The target is 2,3-dehydroadipyl-CoA hydratase, an enzyme from Pseudomonadota. Its site combines loops with exposed backbone, hydrophobic patches, and a helix bearing positively charged side chains.

Target sequence: MSNFLVVRQGDTERWTLNDPATRNALSDGMVVALFEACLRAKADASLRTVVLTGGGGAFCAGGSLGHFASAIGQPLAEGAHDPLVDANRAFGDVLHALTELPQLLVVAVDGPALGGGFGLACCGDVVLATQRSVFATPEVTLGLPPAQIAPFVWRRLGDRAARDCLLSGRHFSASEACDLGLVNDVVADGEMEAALADTLARHRLAAPGALAATKQLLRRLHGPLPDLRDEAAIAFASALRGPEAAAGLKAFVRKQPAPWVEGGA

The starting design is a three-helix minibinder of 72 residues: GELTPVQRRLREELEDVFAFLEKVIEDEEELAELRREFREAFEDIQRVADEGSSPEGIQRLLDKYYPFLPLF

Structure prediction before any mutation:
């Protein structure tokens, strides 16, 4: 069974993240599949709408320790090429490609949207979330910067709310995520398909070319920000190989407070 | 029985978590406990496979072992 599913119905494609063993984590294969889907969609004038969702009771849990296990806490020799920089930057390419789609991008969140998954949701033109959904950018609590997602979180939520998410790592309910500006509509559990149908029907009133032109104008309002993909990838890889990530991830797996929490009771 | 793709993926993730912890845990008593915990996890995965890998069995494995998978 493929970890990334694409189903076309008419002029709409549904993209499903489908790796239940990791709650749809952003493996190298998932990142490649997402990027390739973005390239195909961008070249497809007959496609009007993309719906991005997750299967198996989660949206996307972000990164997993399995991708990074051999590198955690393991410095590289000075000047050595770090393949983690390339891998992390590739996720930045996905986030950029998603926001550059000419089609309407609807993100349907039903379950956890964490870290990189929170970042994916920030790329949506419209974000629907079930009431049971949980949102967090927990990277700093593990000794890691949120890196690639930071500019997208900042652009979606604004500086104040982005700081609340990215600097705390705390969990947000679907209702809180709506109040922060991430989620457009909170949907009763079990009602996502009806809400999607309604959202798609409302947007069919928009001419596809006018919609794409409008999205391009909106991206230009964000355009003075520097491209941070390389800088973010380097910061992530450096942190992952450092002592804070080693300690934070060990503490998480062992269900102990991280060492920087000690004394704070 | 033979592991399903989902069970193989879960075992691989747990193997990576285990390998990481072996590198950073120095205390021998903690290591012994870790080895026992992960041996039980791997045996549990195989037992569900030997019982036929029902959807309910697979979901129980995922629910039980997700807390060992850092998500960020």
């Amino acid at each position: 069974m493929s970890n990334f599913l694409v189903v076309r119905q008419g002029d709409t494609e549904r993209w499903t993240l489908n790796d239940p063993a990791t709650r749809n984590a952003l493996s190298d294969g998932m990142v490649v599949a997402l990027f390739e889907a973005c390239l195909r969609a961008k070249a497809d004038a007959s496609l009007r709408t993309v719906v991005l969702t997750g299967g198996g009771g989660a949206f996307c849990a972000g990164g997993s320790l399995g991708h990074f296990a051999s590198a955690i806490g393991q410095p590289l020799a000075e000047g050595a090429h770090d393949p983690l920089v390339d891998a992390n930057r590739a996720f930045g390419d996905v986030l950029h490609a998603l926001t550059e789609l000419p089609q309407l991008l609807v993100v349907a969140v039903d379950g956890p949207a964490l870290g990189g998954g929170f970042g994916l949701a920030c790329c949506g033109d419209v974000v629907l979330a079930t009431q049971r959904s949980v949102f967090a950018t927990p990277e700093v609590t593990l000794g890691l910067p949120p890196a690639q997602i930071a500019p997208f979180v900042w652009r979606r939520l604004g500086d104040r709310a982005a700081r609340d998410c990215l600097l705390s790592g705390r969990h947000f309910s679907a209702s809180e995520a709506c109040d922060l500006g991430l989620v457009n509509d909170v949907v009763a559990d079990g009602e996502m398909e009806a809400a999607l149908a309604d959202t798609l029907a409302r947007h069919r009133l928009a001419a596809p070319g006018a919609l794409a032109a409008t999205k391009q104008l909106l991206r230009r309002l964000h355009g003075p920000l520097p491209d941070l993909r390389d800088e973010a990838a380097i910061a992530f890889a450096s942190a992952l190989r450092g002592p804070e990530a080693a300690a934070g991830l060990k503490a998480f797996v062992r269900k102990q407070p991280a060492p920087w929490v000690e004394g704070g009771a | 029985g033979e592991l399903t793709p989902v069970q193989r993926r879960l075992r691989e993730e747990l193997e990576d978590v285990f390998a990481f912890l072996e590198k950073v845990i120095e205390d021998e008593e903690e290591l012994a406990e870790l080895r026992r915990e992960f041996r039980e996890a791997f045996e549990d995965i195989q037992r569900v496979a030997d019982e036929g890998s029902s959807p309910e069995g697979i979901q129980r494995l995922l629910d039980k072992y997700y807390p060992f998978l850092p998500l960020f």

All structures and binding outcomes here are computed predictions, with no measurements behind them. Each candidate is compared with the parent sequence, the best design up to that point.

## Candidate 1: L34V

Q: Leu34, in binder helix 2, only grazes target Arg254. What does the smaller side chain of L34V do?

A: It is predicted to improve binding and is kept. Val34 rests against Arg254, while binder Glu30 and Glu33 gain salt bridges to target Lys250 and Arg254, respectively. Valine may let the acidic helix settle closer to these charges.

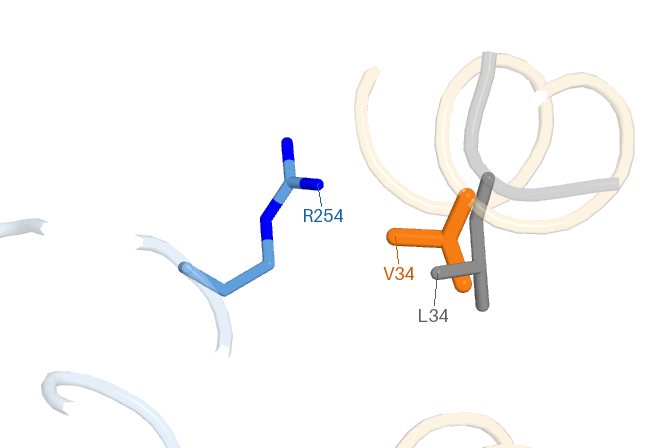
L34V beside target Arg254, with the old side chain gray, the new one orange and the target blue. Only one of the repeated predictions is pictured each time, with dashes for its possible hydrogen bonds; some don't hold up in repeat predictions, and the text doesn't count them.

## Candidate 2: E30R and L69S

Q: Binder Glu30 pairs with target Lys250 and Arg254, and binder Leu69 brushes target Ala21 and Phe252. How do E30R and L69S fare?

A: They come out far behind in the prediction and are dropped. The binder cannot be placed reliably, so its new contacts are unknown. Charge repulsion at position 30 is plausible, though L69S may contribute.

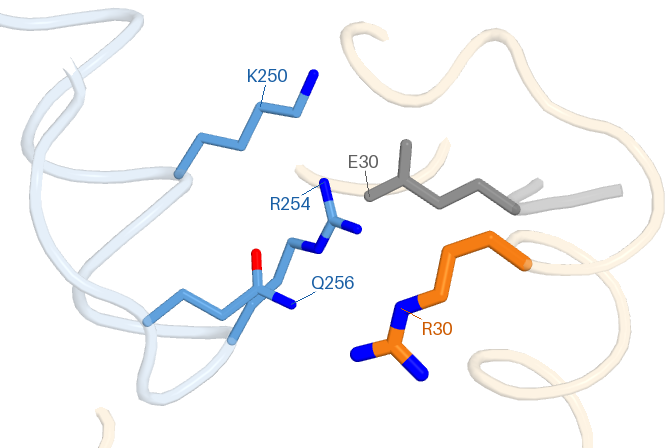
E30R with target Lys250, Arg254 and Gln256.

## Candidate 3: F20Q and I25Q

Q: Phe20, in binder helix 1, lies against target Leu65, Ile72, Ala246, Leu249 and Lys250, and binder Ile25 also meets Lys250. What follows from F20Q and I25Q?

A: By the model, this candidate is far less likely to bind, and it is discarded. No dependable bound arrangement emerges. Polar glutamines probably suit this largely hydrophobic surface poorly.

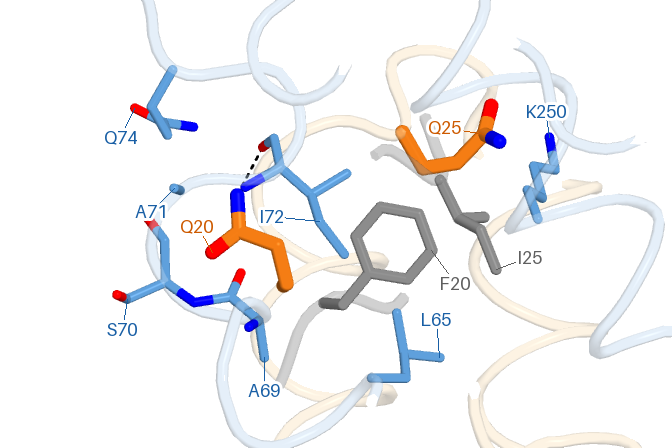
F20Q and I25Q near target Leu65, Ile72 and Lys250.

## Candidate 4: V24I and Y66M

Q: Binder Val24 touches target Lys250, and Tyr66 in binder helix 3 touches target Thr22 and Arg23. What is the effect of V24I and Y66M?

A: Predicted binding is about unchanged, so the parent sequence stays. Both replacements keep those contacts, and Met66 adds target Ala21. Binder Phe68 gains target Val253 while binder Phe20 loses target Leu65, perhaps an even trade.

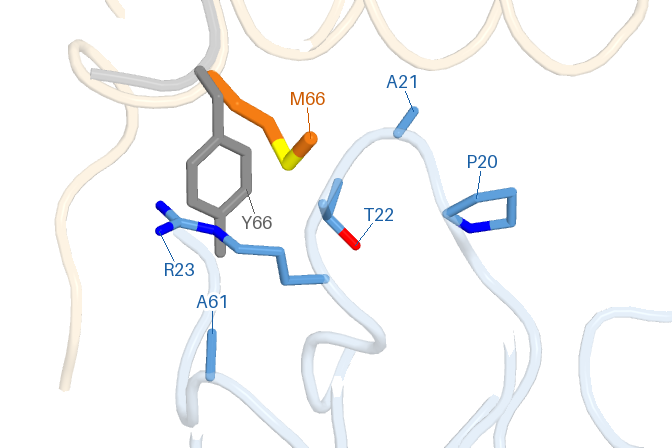
Y66M beside target Ala21, Thr22 and Arg23.

## Candidate 5: E33R and P70S

Q: Binder Glu33 pairs with target Arg254, and Pro70, in the binder's tail loop, nestles against target Leu65, Leu249, Phe252 and Val253. Where do E33R and P70S lead?

A: The pair is computed to be unfavorable and is dropped. Arg33 has no stable partner, and Ser70 only skims Leu65 and Phe252. The lost salt bridge and reduced hydrophobic packing could each matter.

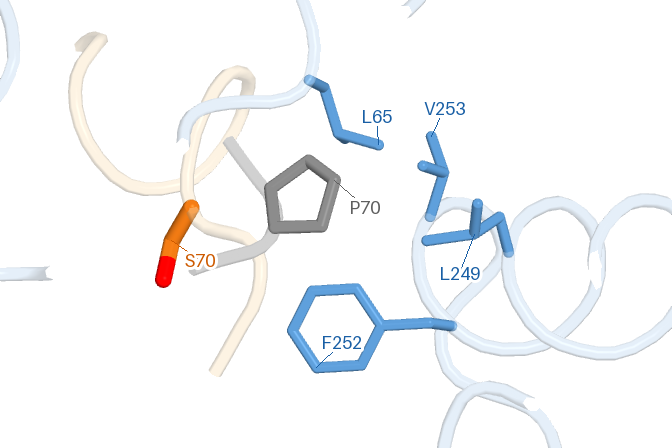
P70S among target Leu65, Leu249, Phe252 and Val253.

## Candidate 6: K23R and Y66Q

Q: Lys23, in binder helix 1, hardly reaches target Ser70 and Gln74, while binder Tyr66 meets target Thr22 and Arg23. What happens with K23R and Y66Q?

A: The candidate comes out ahead in the prediction and becomes the parent sequence. Binder Arg23 hydrogen-bonds to the backbone of target Ala69 and Ile72 and lies along Ser70 and Gln74. Binder Gln66 bonds to the backbone of target Pro20 and Ala21. Both donors seem suited to exposed carbonyls, but their contributions cannot be separated.

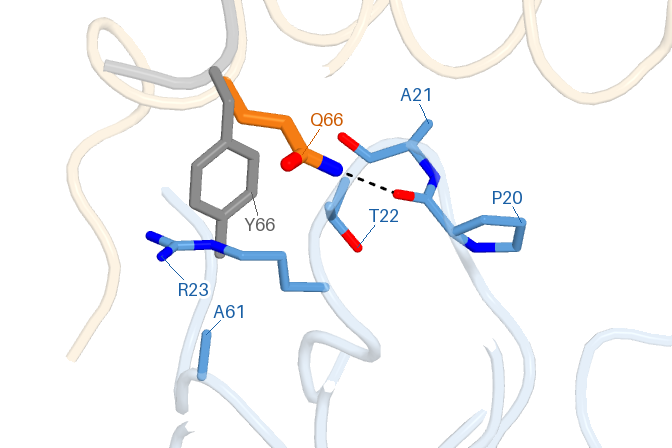
Y66Q beside target Pro20, Ala21, Thr22 and Arg23.

## Candidate 7: F20Y and Q66N

Q: Binder Phe20 now covers target Ile72, Ala246, Leu249 and Lys250, and binder Gln66 bonds to target Pro20 and Ala21. What do F20Y and Q66N bring?

A: They are predicted to impair binding, and neither is kept. Tyr20 bonds to the backbone of target Ala246 and Lys250 but leaves Leu249. The shorter Asn66 loses Ala21. The new hydrogen bonds may not repay these losses.

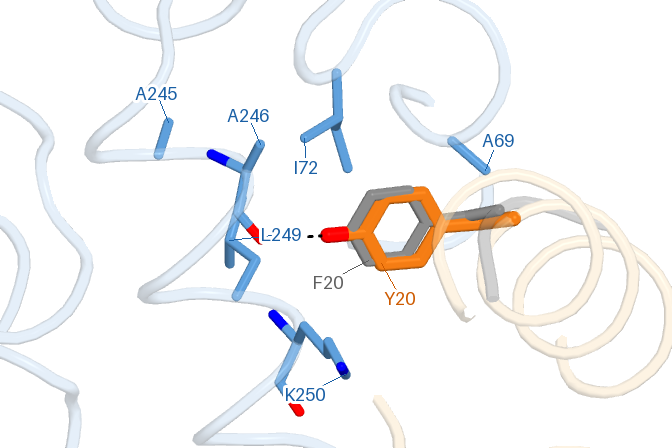
F20Y among target Ile72, Ala246, Leu249 and Lys250.

## Candidate 8: E13W and L71R

Q: Glu13, in binder helix 1, contacts target Thr22, and Leu71 in the tail contacts target Ala61 and Ser64. How do E13W and L71R compare?

A: The model makes binding less likely, so both are dropped. Trp13 adds target Leu65 and Arg71 reaches target Leu114, but Arg71 also sits near target Arg23. Repulsion there may be a cost, as may binder Arg9's lost packing against target Asp19 and Ala21.

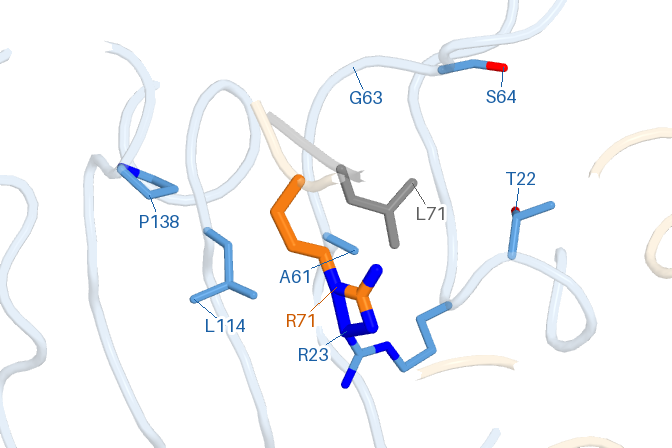
L71R near target Arg23, Ala61, Ser64 and Leu114.

## Candidate 9: D16A

Q: Asp16, in binder helix 1, leans on target Gly66. What does removing its carboxylate with D16A do?

A: The prediction is about level, and the mutation is not kept. Ala16 only brushes target Gly66 and Ala69, suggesting that the aspartate contributes little.

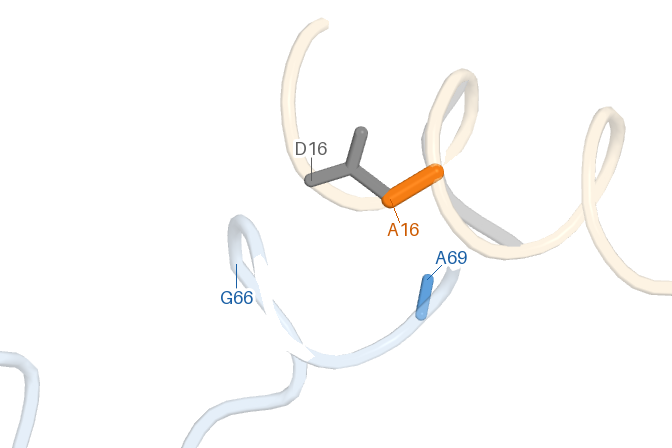
D16A beside target Gly66 and Ala69.

## Candidate 10: E33Y and F72N

Q: Binder Glu33 pairs with target Arg254. The binder's terminal Phe72 makes backbone hydrogen bonds with target Gly63 and Gly116 and sits among Glu139, Leu142, Leu144 and Phe236. What comes of E33Y and F72N?

A: This combination is computed to be unfavorable and is set aside. Tyr33 touches Arg254 without a salt bridge, and Asn72 loses the pocket and its backbone bonds. Emptying the pocket is a likely cost, although the lost charge may also count.

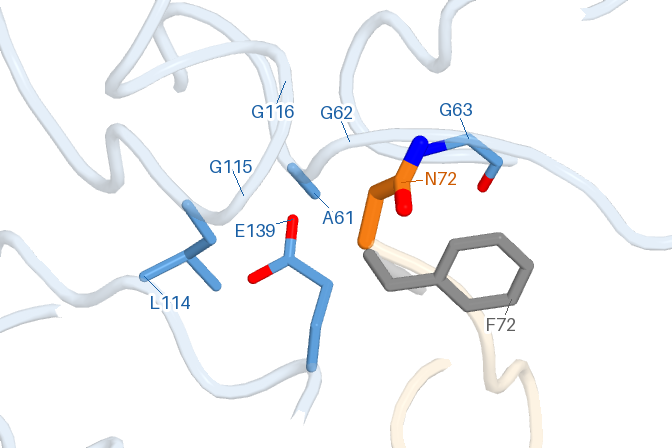
F72N near target Gly63, Leu114, Gly116 and Glu139.

## Candidate 11: V34I and L71S

Q: Binder Val34 touches target Arg254, and binder Leu71 touches target Ala61 and Ser64. What about V34I with L71S?

A: The pair is computed to be roughly neutral, and the parent sequence stands. Ile34 keeps Arg254, while Ser71 hydrogen-bonds to target Arg23 and meets Leu114. Binder Pro70 loses target Val253, possibly offsetting the gain.

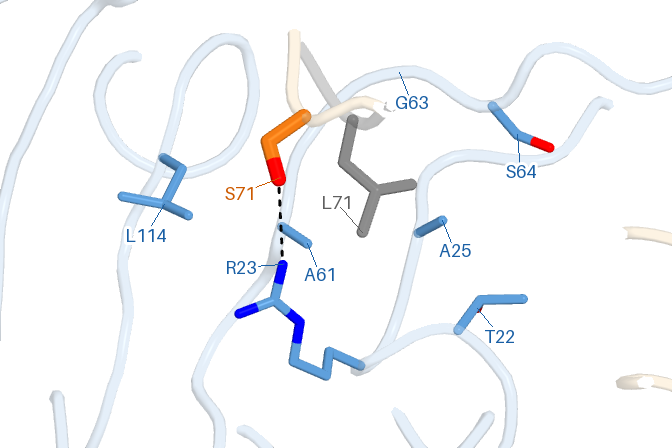
L71S near target Arg23, Ala61, Ser64 and Leu114.

## Candidate 12: F20I and L69V

Q: Binder Phe20 spans target Ile72, Ala246, Leu249 and Lys250, and binder Leu69 now meets target Thr22. How do the smaller hydrophobes of F20I and L69V perform?

A: They come out behind in the prediction and are dropped. Ile20 contacts target Leu65, Ala69 and Ile72 but misses the helix carrying Leu249, and Val69 loses Thr22. Reach seems to matter alongside hydrophobicity.

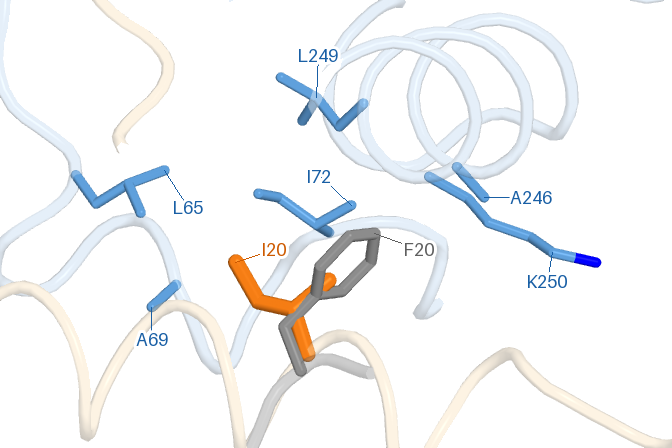
F20I among target Leu65, Ala69, Ile72 and Leu249.

## Candidate 13: Q66W and F68I

Q: In binder helix 3, Gln66 bonds to target Pro20 and Ala21, and Phe68 rests on target Lys255. What results from Q66W and F68I?

A: By the model, binding is about as likely as before, and neither is kept. Trp66 preserves the bonds to the target backbone, while Ile68 makes only glancing contact. The indole NH can probably stand in for glutamine's amide.

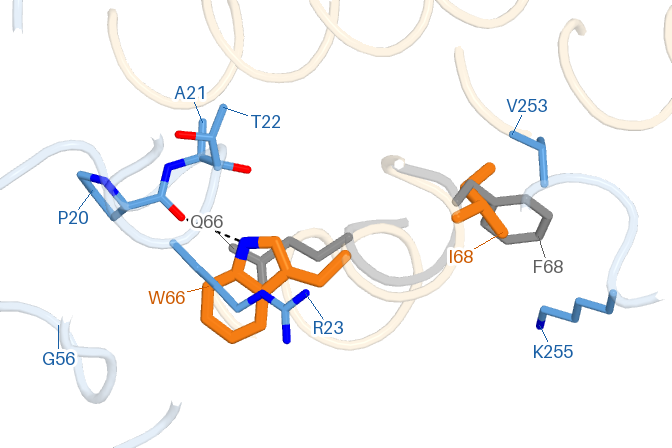
Q66W and F68I with target Pro20, Ala21, Arg23 and Lys255.

## Candidate 14: F68Y and L71S

Q: Binder Phe68 contacts target Lys255, and binder Leu71 contacts target Ala61 and Ser64. How does F68Y combine with L71S?

A: Together they are computed to be favorable, and both carry forward. Ser71 again bonds to target Arg23 and meets Leu114, while Tyr68 only skims target Phe252, Val253 and Lys255. L71S brought no gain alongside V34I, and the contacts do not explain the difference.

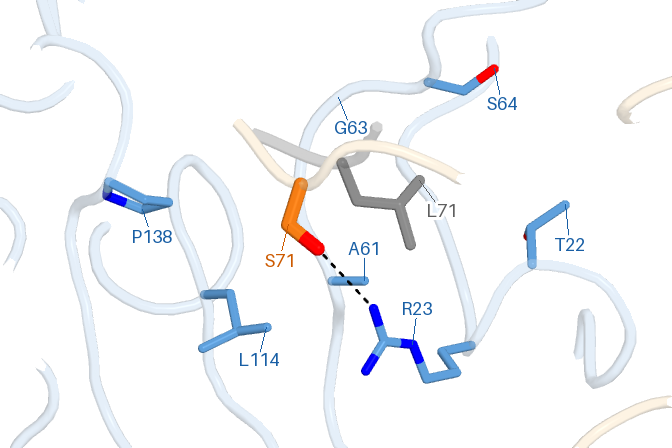
L71S with target Arg23, Ala61, Leu114 and Pro138.

## Candidate 15: L21V and I25T

Q: Leu21, in binder helix 1, touches target Lys250 and Val253, and Ile25 in the following loop touches Lys250. What do L21V and I25T do?

A: They are predicted to improve binding and are kept. Val21 sits against target Val253 and Arg254, and Thr25 hardly reaches Lys250. Binder Phe38 gains target Val253, binder Tyr68 settles on target Lys255, and binder Arg23 bonds to the backbone of target Ser70. Smaller side chains may permit a closer fit.

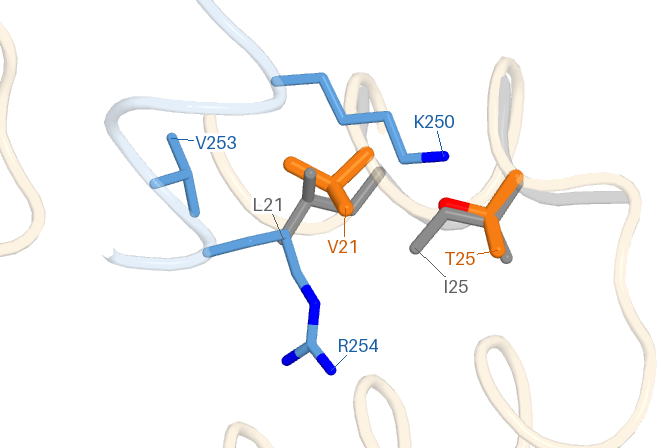
L21V and I25T beside target Lys250, Val253 and Arg254.

## What the predictions favor

Candidate 15 is the overall best, far ahead of the start in predicted binding. It carries L21V, K23R, I25T, L34V, Y66Q, F68Y and L71S: GELTPVQRRLREELEDVFAFVERVTEDEEELAEVRREFREAFEDIQRVADEGSSPEGIQRLLDKYQPYLPSF

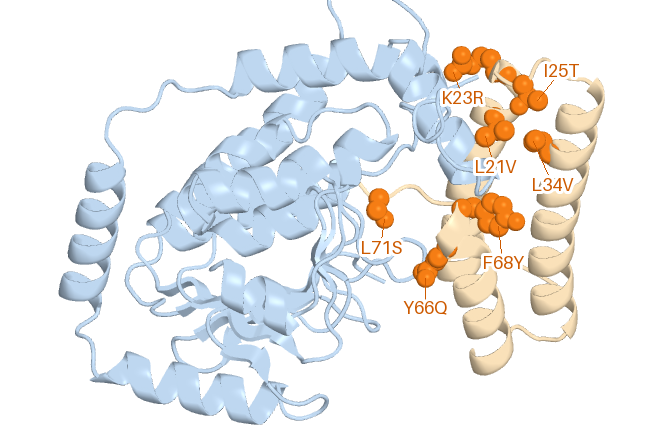
The whole final complex, with the target pale blue, the binder pale orange and side chains that differ from the start as orange spheres.

Most mutations come in pairs, so preferences at single positions are largely inferred. The predictions favor hydrophobic anchors on the binder: Phe20 spanning target Ile72 and Leu249, Pro70 against target Leu65 and Phe252, and Phe72 among target Leu142, Leu144 and Phe236.

Around these, the favored binder presents glutamates at 30, 33 and 37 to the target's Lys250 and Arg254 patch, with compact valines at 21 and 34. Long hydrogen-bond donors at binder positions 23 and 66 reach target backbone, and serine at 71 suits target Arg23. The predictions argue against smaller or more polar replacements for the anchors, and against arginine at binder positions 30, 33 or 71, where it faces the target's own positive charges.